Interviewer: The target is the NIF system FeS cluster assembly NifU C-terminal domain-containing protein.

Target sequence: MLSRERVESVLDRIRPLMQADGGDIELIEVHGNSARVRLTGMCSGCPSAHMTLYMGVEMALREEIKEFEELQVV

Starting minibinder: SRTAAALDSFLRMFERLARLGGGEKEFEKLKKRVNEIKYPPTIKDLREIKQMARELAREIAKNPKYRDEAIALFKAFALFVDFLIILKKEAMQ

This is the structural model for those sequences.
């Protein structure tokens, strides 16, 4: 069963990597085996950079949480 | 393994960009090195593929049409690889 704490544990390891690039990630909610997140603080002028970073985050979640289903972007 | 599937997904995305924007030689080096990995990857494996991906992205980025996409793809790949390195270092402690 997926908990907010398990998802936050993965995100906490990722946040320093994102913060070094001027960004951050906010966990909005966990429901079922999915999570909703928002990227914040990124000053890149490229919206496609945000979508590609969500993929990297999703793959990290899938690596640690075998039942993980979907990363939802706000 | 999930790690292998994730690396393969990144390879396919890099392959597309290399074909469109140049850098096919750099892509083939990365592909060969990833395919040589015995799972689970070592930190050496992870550092080497990250550096090869950086070099590939720099080559693709010489083409302004694909520059932003190449940089974004490398950042996503580096994030994932750096995450794997963090996990391995935690397991050593």
């Amino acid at each position: 069963m997926l908990s907010r704490e398990r998802v936050e544990s993965v995100l906490d390891r990722i946040r320093p990597l994102m913060q070094a690039d001027g960004g951050d990630i906010e966990l909005i909610e966990v429901h079922g085996n999915s999570a909703r997140v928002r990227l914040t603080g990124m000053c890149s002028g490229c919206p496609s950079a945000h979508m590609t970073l969500y993929m990297g985050v999703e793959m990290a979640l899938r690596e640690e949480i075998k039942e993980f289903e979907e990363l939802q972007v706000v | 393994s999930r790690t292998a599937a994730a690396l393969d997904s990144f390879l396919r995305m890099f392959e597309r960009l290399a074909r469109l924007g140049g850098g096919e030689k750099e892509f083939e080096k990365l592909k060969k090195r990833v395919n040589e990995i015995k799972y689970p990857p070592t930190i050496k494996d992870l550092r080497e593929i990250k550096q090869m991906a950086r070099e590939l992205a720099r080559e693709i980025a010489k083409n302004p049409k694909y520059r932003d996409e190449a940089i974004a793809l490398f950042k996503a790949f580096a994030l994932f690889v750096d995450f794997l390195i963090i996990l391995k270092k935690e397991a050593m402690q």

All structures and binding outcomes here are predicted, not measured.

What does R2P/M13K do to the binder's affinity?

Designer: It raises predicted affinity, and both mutations carry forward. In binder helix 1, R2 hydrogen-bonds to the backbone of target R62 but puts two positive charges close together. Proline gives up both interactions and rests against target K66, while K13 keeps methionine's contact with target M55. Less repulsion may help, though neither mutation can be credited alone.

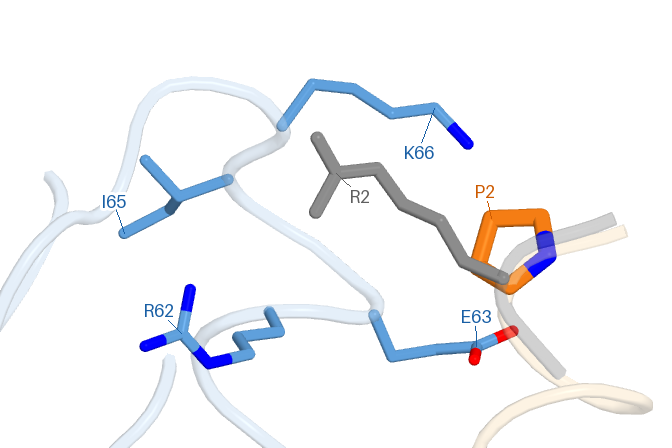
R2P near target R62 and K66, with the old side chain gray, the new one orange and target residues blue. Only one of the repeated predictions is pictured each time, with dashes for its possible hydrogen bonds; the text goes by what most predictions agree on, which may be fewer bonds.

Interviewer: Predict the consequence of T3D for target engagement.

Designer: Probably weaker engagement. Binder T3 hydrogen-bonds to target E63, and aspartate replaces that bond with a negative charge beside another. Threonine stays.

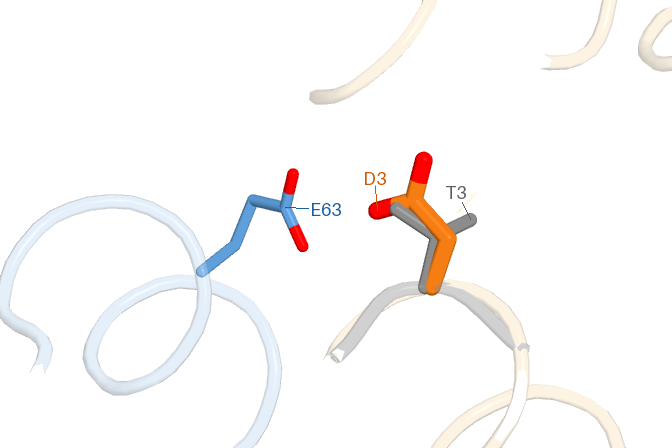
T3D beside target E63.

Interviewer: With L79A/L87F, does the binder become less sticky?

Designer: Yes, far less sticky in the prediction. In binder helix 4, L79 nestles among target I14, L17, G56 and V57, while L87 touches target E64. The candidate has no reliable bound arrangement. Shrinking L79 plausibly empties a hydrophobic patch, but the two effects can't be separated.

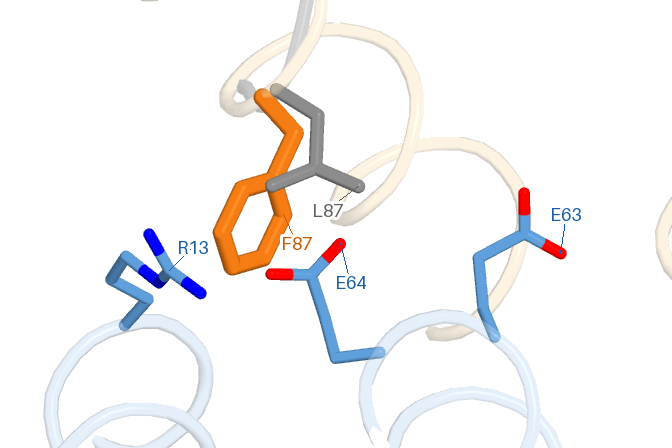
L87F overlaid on the earlier pose, near target R13, E63 and E64.

Interviewer: How's binding affected by F10E?

Designer: Very negatively, as modelled. Binder F10, in helix 1, lies against target M55 and M59, and with glutamate the binder can't be placed confidently. A charged group probably suits those greasy methionines poorly.

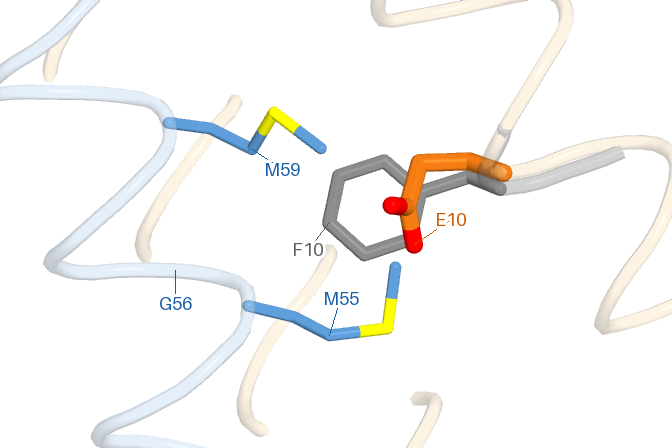
F10E overlaid on the earlier pose, near target M55 and M59.

Interviewer: If S9A/L84F were made, would binding suffer?

Designer: Yes, predicted binding would suffer badly. Binder S9 only grazes target M59, and binder L84 sits against target E63. The new complex is too uncertain to read contacts from. A bulky ring might crowd the interface, but either mutation could be responsible.

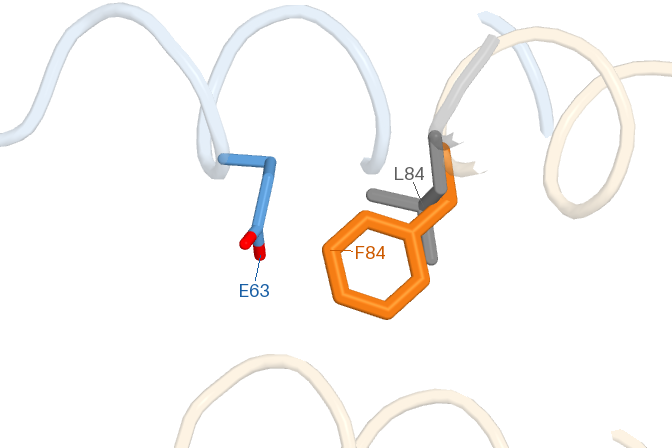
L84F beside target E63.

Interviewer: What does E90L do to affinity?

Designer: It sharply lowers computed affinity. Binder E90, near the end of helix 4, forms a salt bridge with target R13. Leucine can't pair with that charge, and no dependable pose emerges, suggesting that the bridge helps position the helix.

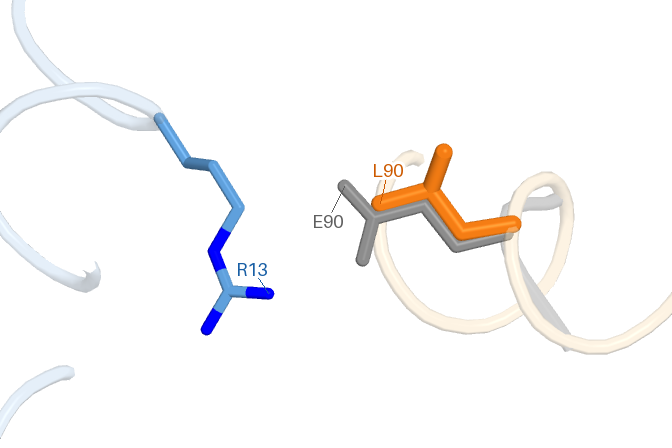
E90L overlaid on the earlier pose, beside target R13.

Interviewer: What's your prediction for engagement with L79E?

Designer: Probably much weaker engagement. Glutamate would put a charge where leucine meets target I14, L17, G56 and V57, and the binder's placement becomes uncertain. Stripping water from a carboxylate without offering it a partner is costly, which likely explains the loss.

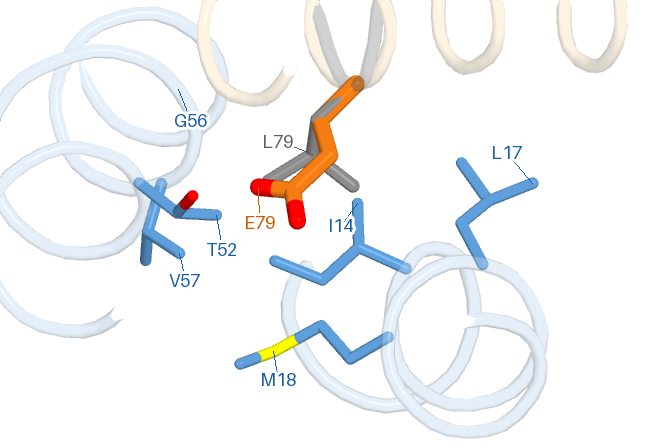
L79E overlaid on the earlier pose, among target I14, L17, G56 and V57.

Interviewer: Does L87A make the binder less sticky?

Designer: Yes, it's expected to be much less sticky. Leucine leans on target E64, whereas alanine hardly reaches it. Glutamate has a hydrocarbon stretch beneath its charge, and reaching that surface may matter here.

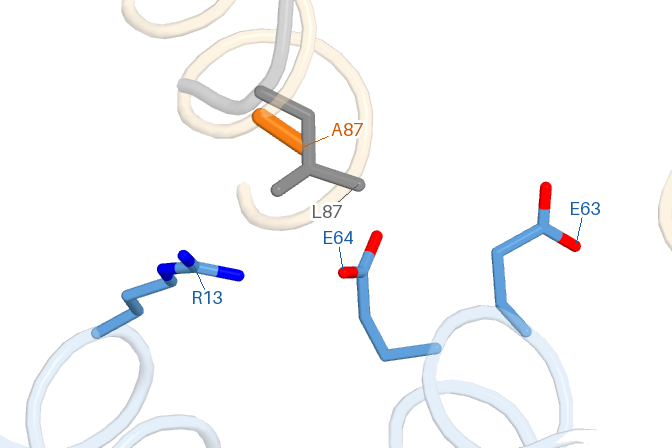
L87A near target R13, E63 and E64.

Interviewer: How's binding affected by F10I?

Designer: Negatively, in the prediction. Isoleucine keeps the contact with target M55 but loses target M59. It fares better than glutamate, so hydrophobicity seems useful, with the larger ring apparently covering this surface best.

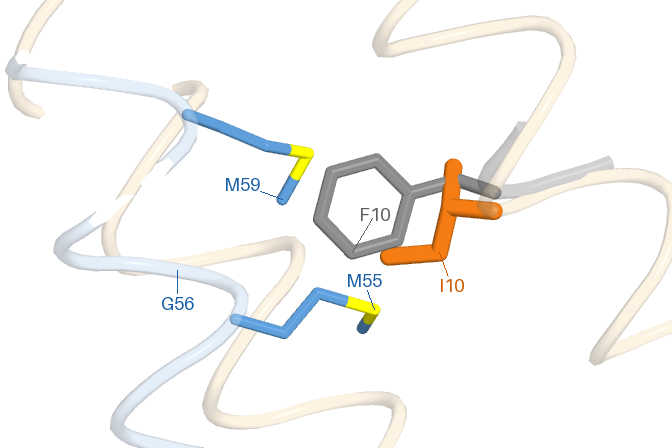
F10I near target M55, G56 and M59.

Interviewer: Would binding suffer with F83L?

Designer: Yes, modelled binding would suffer greatly. Binder F83, in helix 4, spans target V10, R13 and I14 on one side and A60, E63 and E64 on the other. Leucine yields no trustworthy complex, perhaps because it is too small to fill that space.

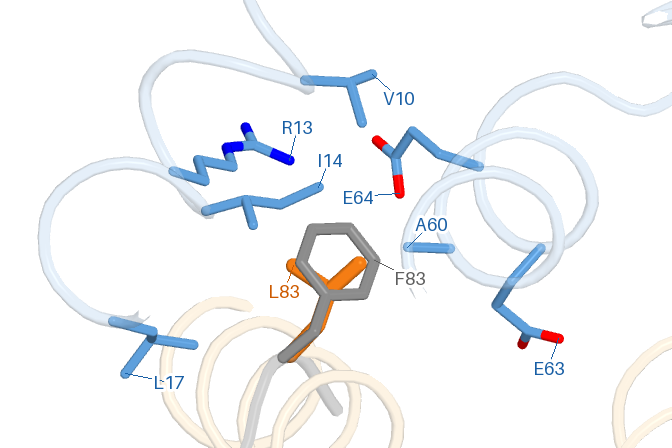
F83L among target V10, R13, I14, A60, E63 and E64.

Interviewer: What does A76S do to affinity?

Designer: It raises predicted affinity and joins R2P/M13K in the best design so far. Alanine, in helix 4, only brushes target T52 and G56. Serine fits against target T52 and L53 and hydrogen-bonds to the target backbone at T52, L53 and G56. Binder A72 also gains contact with target L53. A small hydroxyl seems well suited to a spot with backbone partners so close.

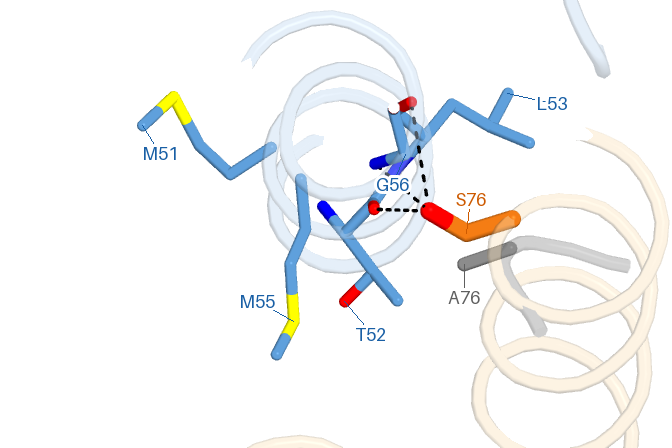
A76S near target T52, L53 and G56.

Interviewer: Predict the consequence of I86F for engagement.

Designer: Probably far weaker engagement. Binder I86, in helix 4, touches target L17, and phenylalanine leaves the docking unresolved. Its rigid ring may be too bulky for the site.

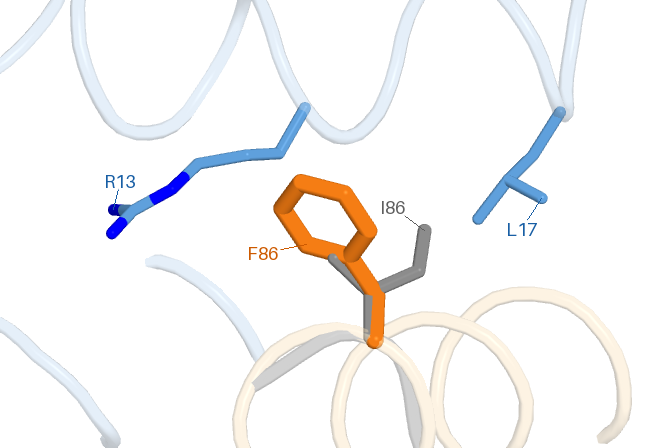
I86F overlaid on the earlier pose, near target R13 and L17.

Interviewer: With A72F, does the binder become less sticky?

Designer: No, it's predicted to be about equally sticky, so alanine stays. At this helix 4 position, phenylalanine keeps target A49 but trades target T52 and L53 for C43. The gain and losses may cancel.

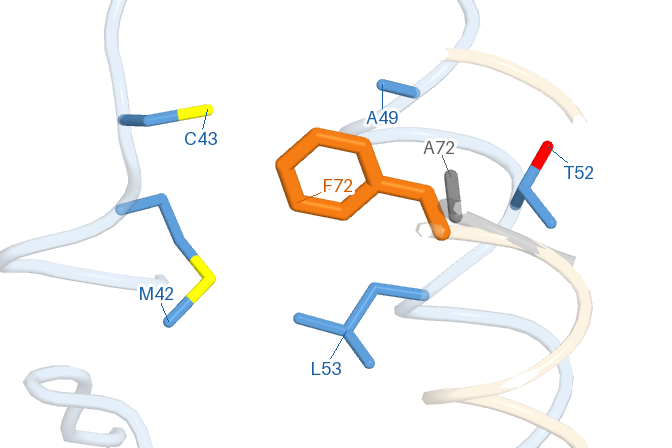
A72F near target C43, A49, T52 and L53.

Interviewer: How's binding affected by I86Y?

Designer: Very negatively, by prediction. Isoleucine's contact with target L17 gives way to an uncertain pose. Both aromatic replacements fare badly, which points to ring size or shape more than to tyrosine's hydroxyl.

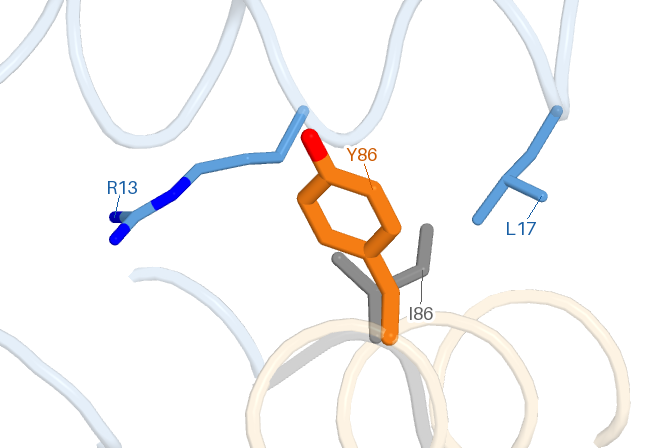
I86Y overlaid on the earlier pose, near target R13 and L17.

Interviewer: If L87K were made, would binding suffer?

Designer: No, computed binding would hold about steady, and leucine stays. Lysine keeps the contact with target E64, adds target E63 and forms salt bridges with both, while binder S76 loses its packing against target T52. A long side chain seems able to stand in for leucine, but the added charge pairs bring no clear net gain.

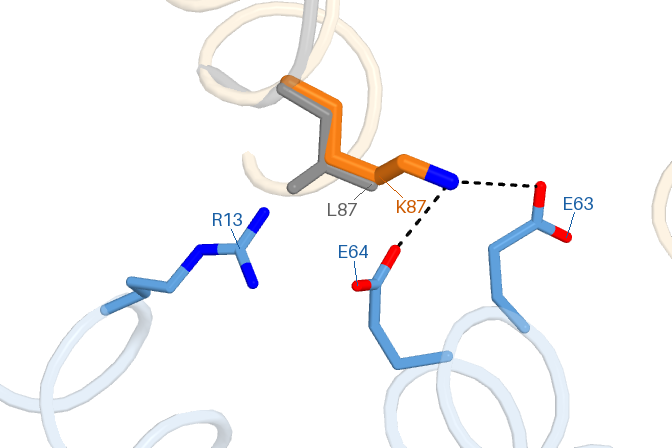
L87K near target E63 and E64.

Interviewer: What does K13E/L87P do to affinity?

Designer: It lowers predicted affinity. Binder residue 13 still touches target M55, but proline has no lasting target contact, and the bridge from binder E90 to target R13 disappears. Proline may distort helix 4, though the charge reversal could contribute. The contacts don't explain why this pair costs less than L87A.

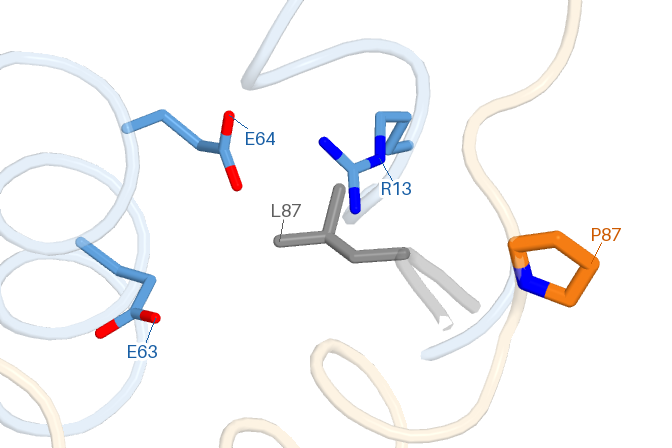
L87P near target R13, E63 and E64.

Interviewer: What do you predict for engagement with F83Y?

Designer: Probably weaker engagement. Tyrosine retains most of phenylalanine's neighbours but loses target E63, and binder S76 no longer nestles against target T52. The added hydroxyl may shift an already snug fit.

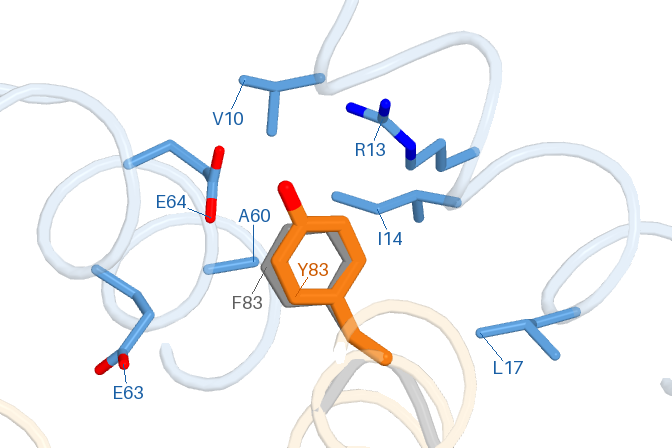
F83Y among target V10, R13, I14, A60, E63 and E64.

Interviewer: Is the L87D candidate less sticky?

Designer: Yes, far less sticky as modelled. With leucine's contact on target E64 given up, no convincing bound arrangement appears. Aspartate is short and would bring negative charge near target E63 and E64, so poor reach and repulsion probably both count.

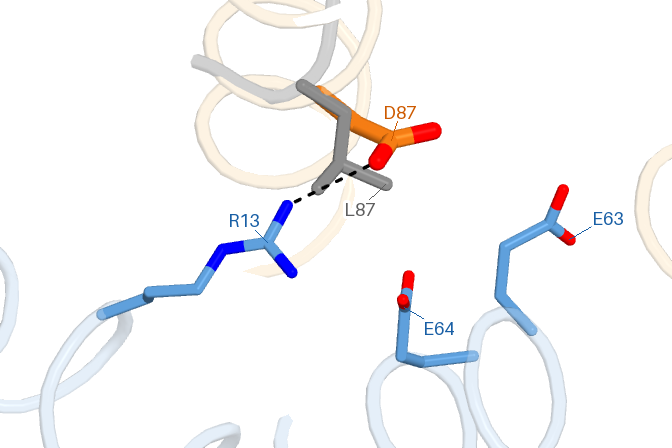
L87D near target R13, E63 and E64.

Interviewer: How's binding affected by F80Y?

Designer: Positively, in the prediction, and the mutation is kept. The ring, in helix 4, still lies against target M59 and A60, and its new hydroxyl hydrogen-bonds to target E63. Unlike at binder position 83, tyrosine adds a polar partner while preserving the packing, which likely explains the gain.

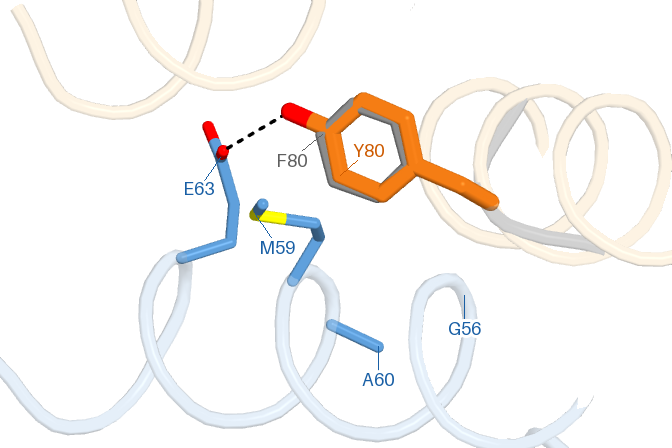
F80Y near target M59, A60 and E63.

Interviewer: Which design is best overall?

Designer: The one carrying R2P/M13K/A76S/F80Y, which has a confident modelled interface and is predicted to bind far better than the start.

Its sequence: SPTAAALDSFLRKFERLARLGGGEKEFEKLKKRVNEIKYPPTIKDLREIKQMARELAREIAKNPKYRDEAIALFKSFALYVDFLIILKKEAMQ

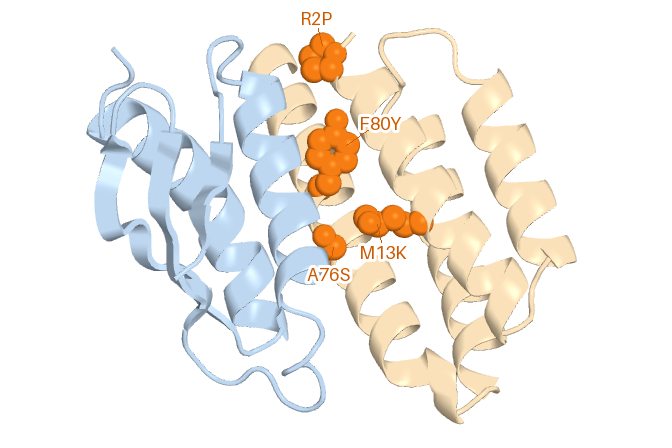
The final complex, with the target pale blue, the binder pale orange and side chains that differ from the start as orange spheres.

Interviewer: What does this target want from a binder?

Designer: The predictions favor a hydrophobic centre on binder helix 4. That means leucine at 79 against target I14, L17 and V57, phenylalanine at 83 between the target's helices, and isoleucine at 86 against target L17. Binder position 87 appears to need enough length to reach target E64, as leucine and lysine have.

Around that centre, they favor polar groups with partners: binder S76 at the target backbone, Y80 and T3 at target E63, and E90 at target R13. On helix 1, they favor F10 against target M55, and P2 with K13 as a pair. Binder position 72 accepts alanine or phenylalanine.

They argue against acidic residues at binder positions 3, 10, 79 and 87, smaller side chains at 10, 83 and 87, tyrosine at 83, aromatic rings at 86, and giving up the salt bridge at 90.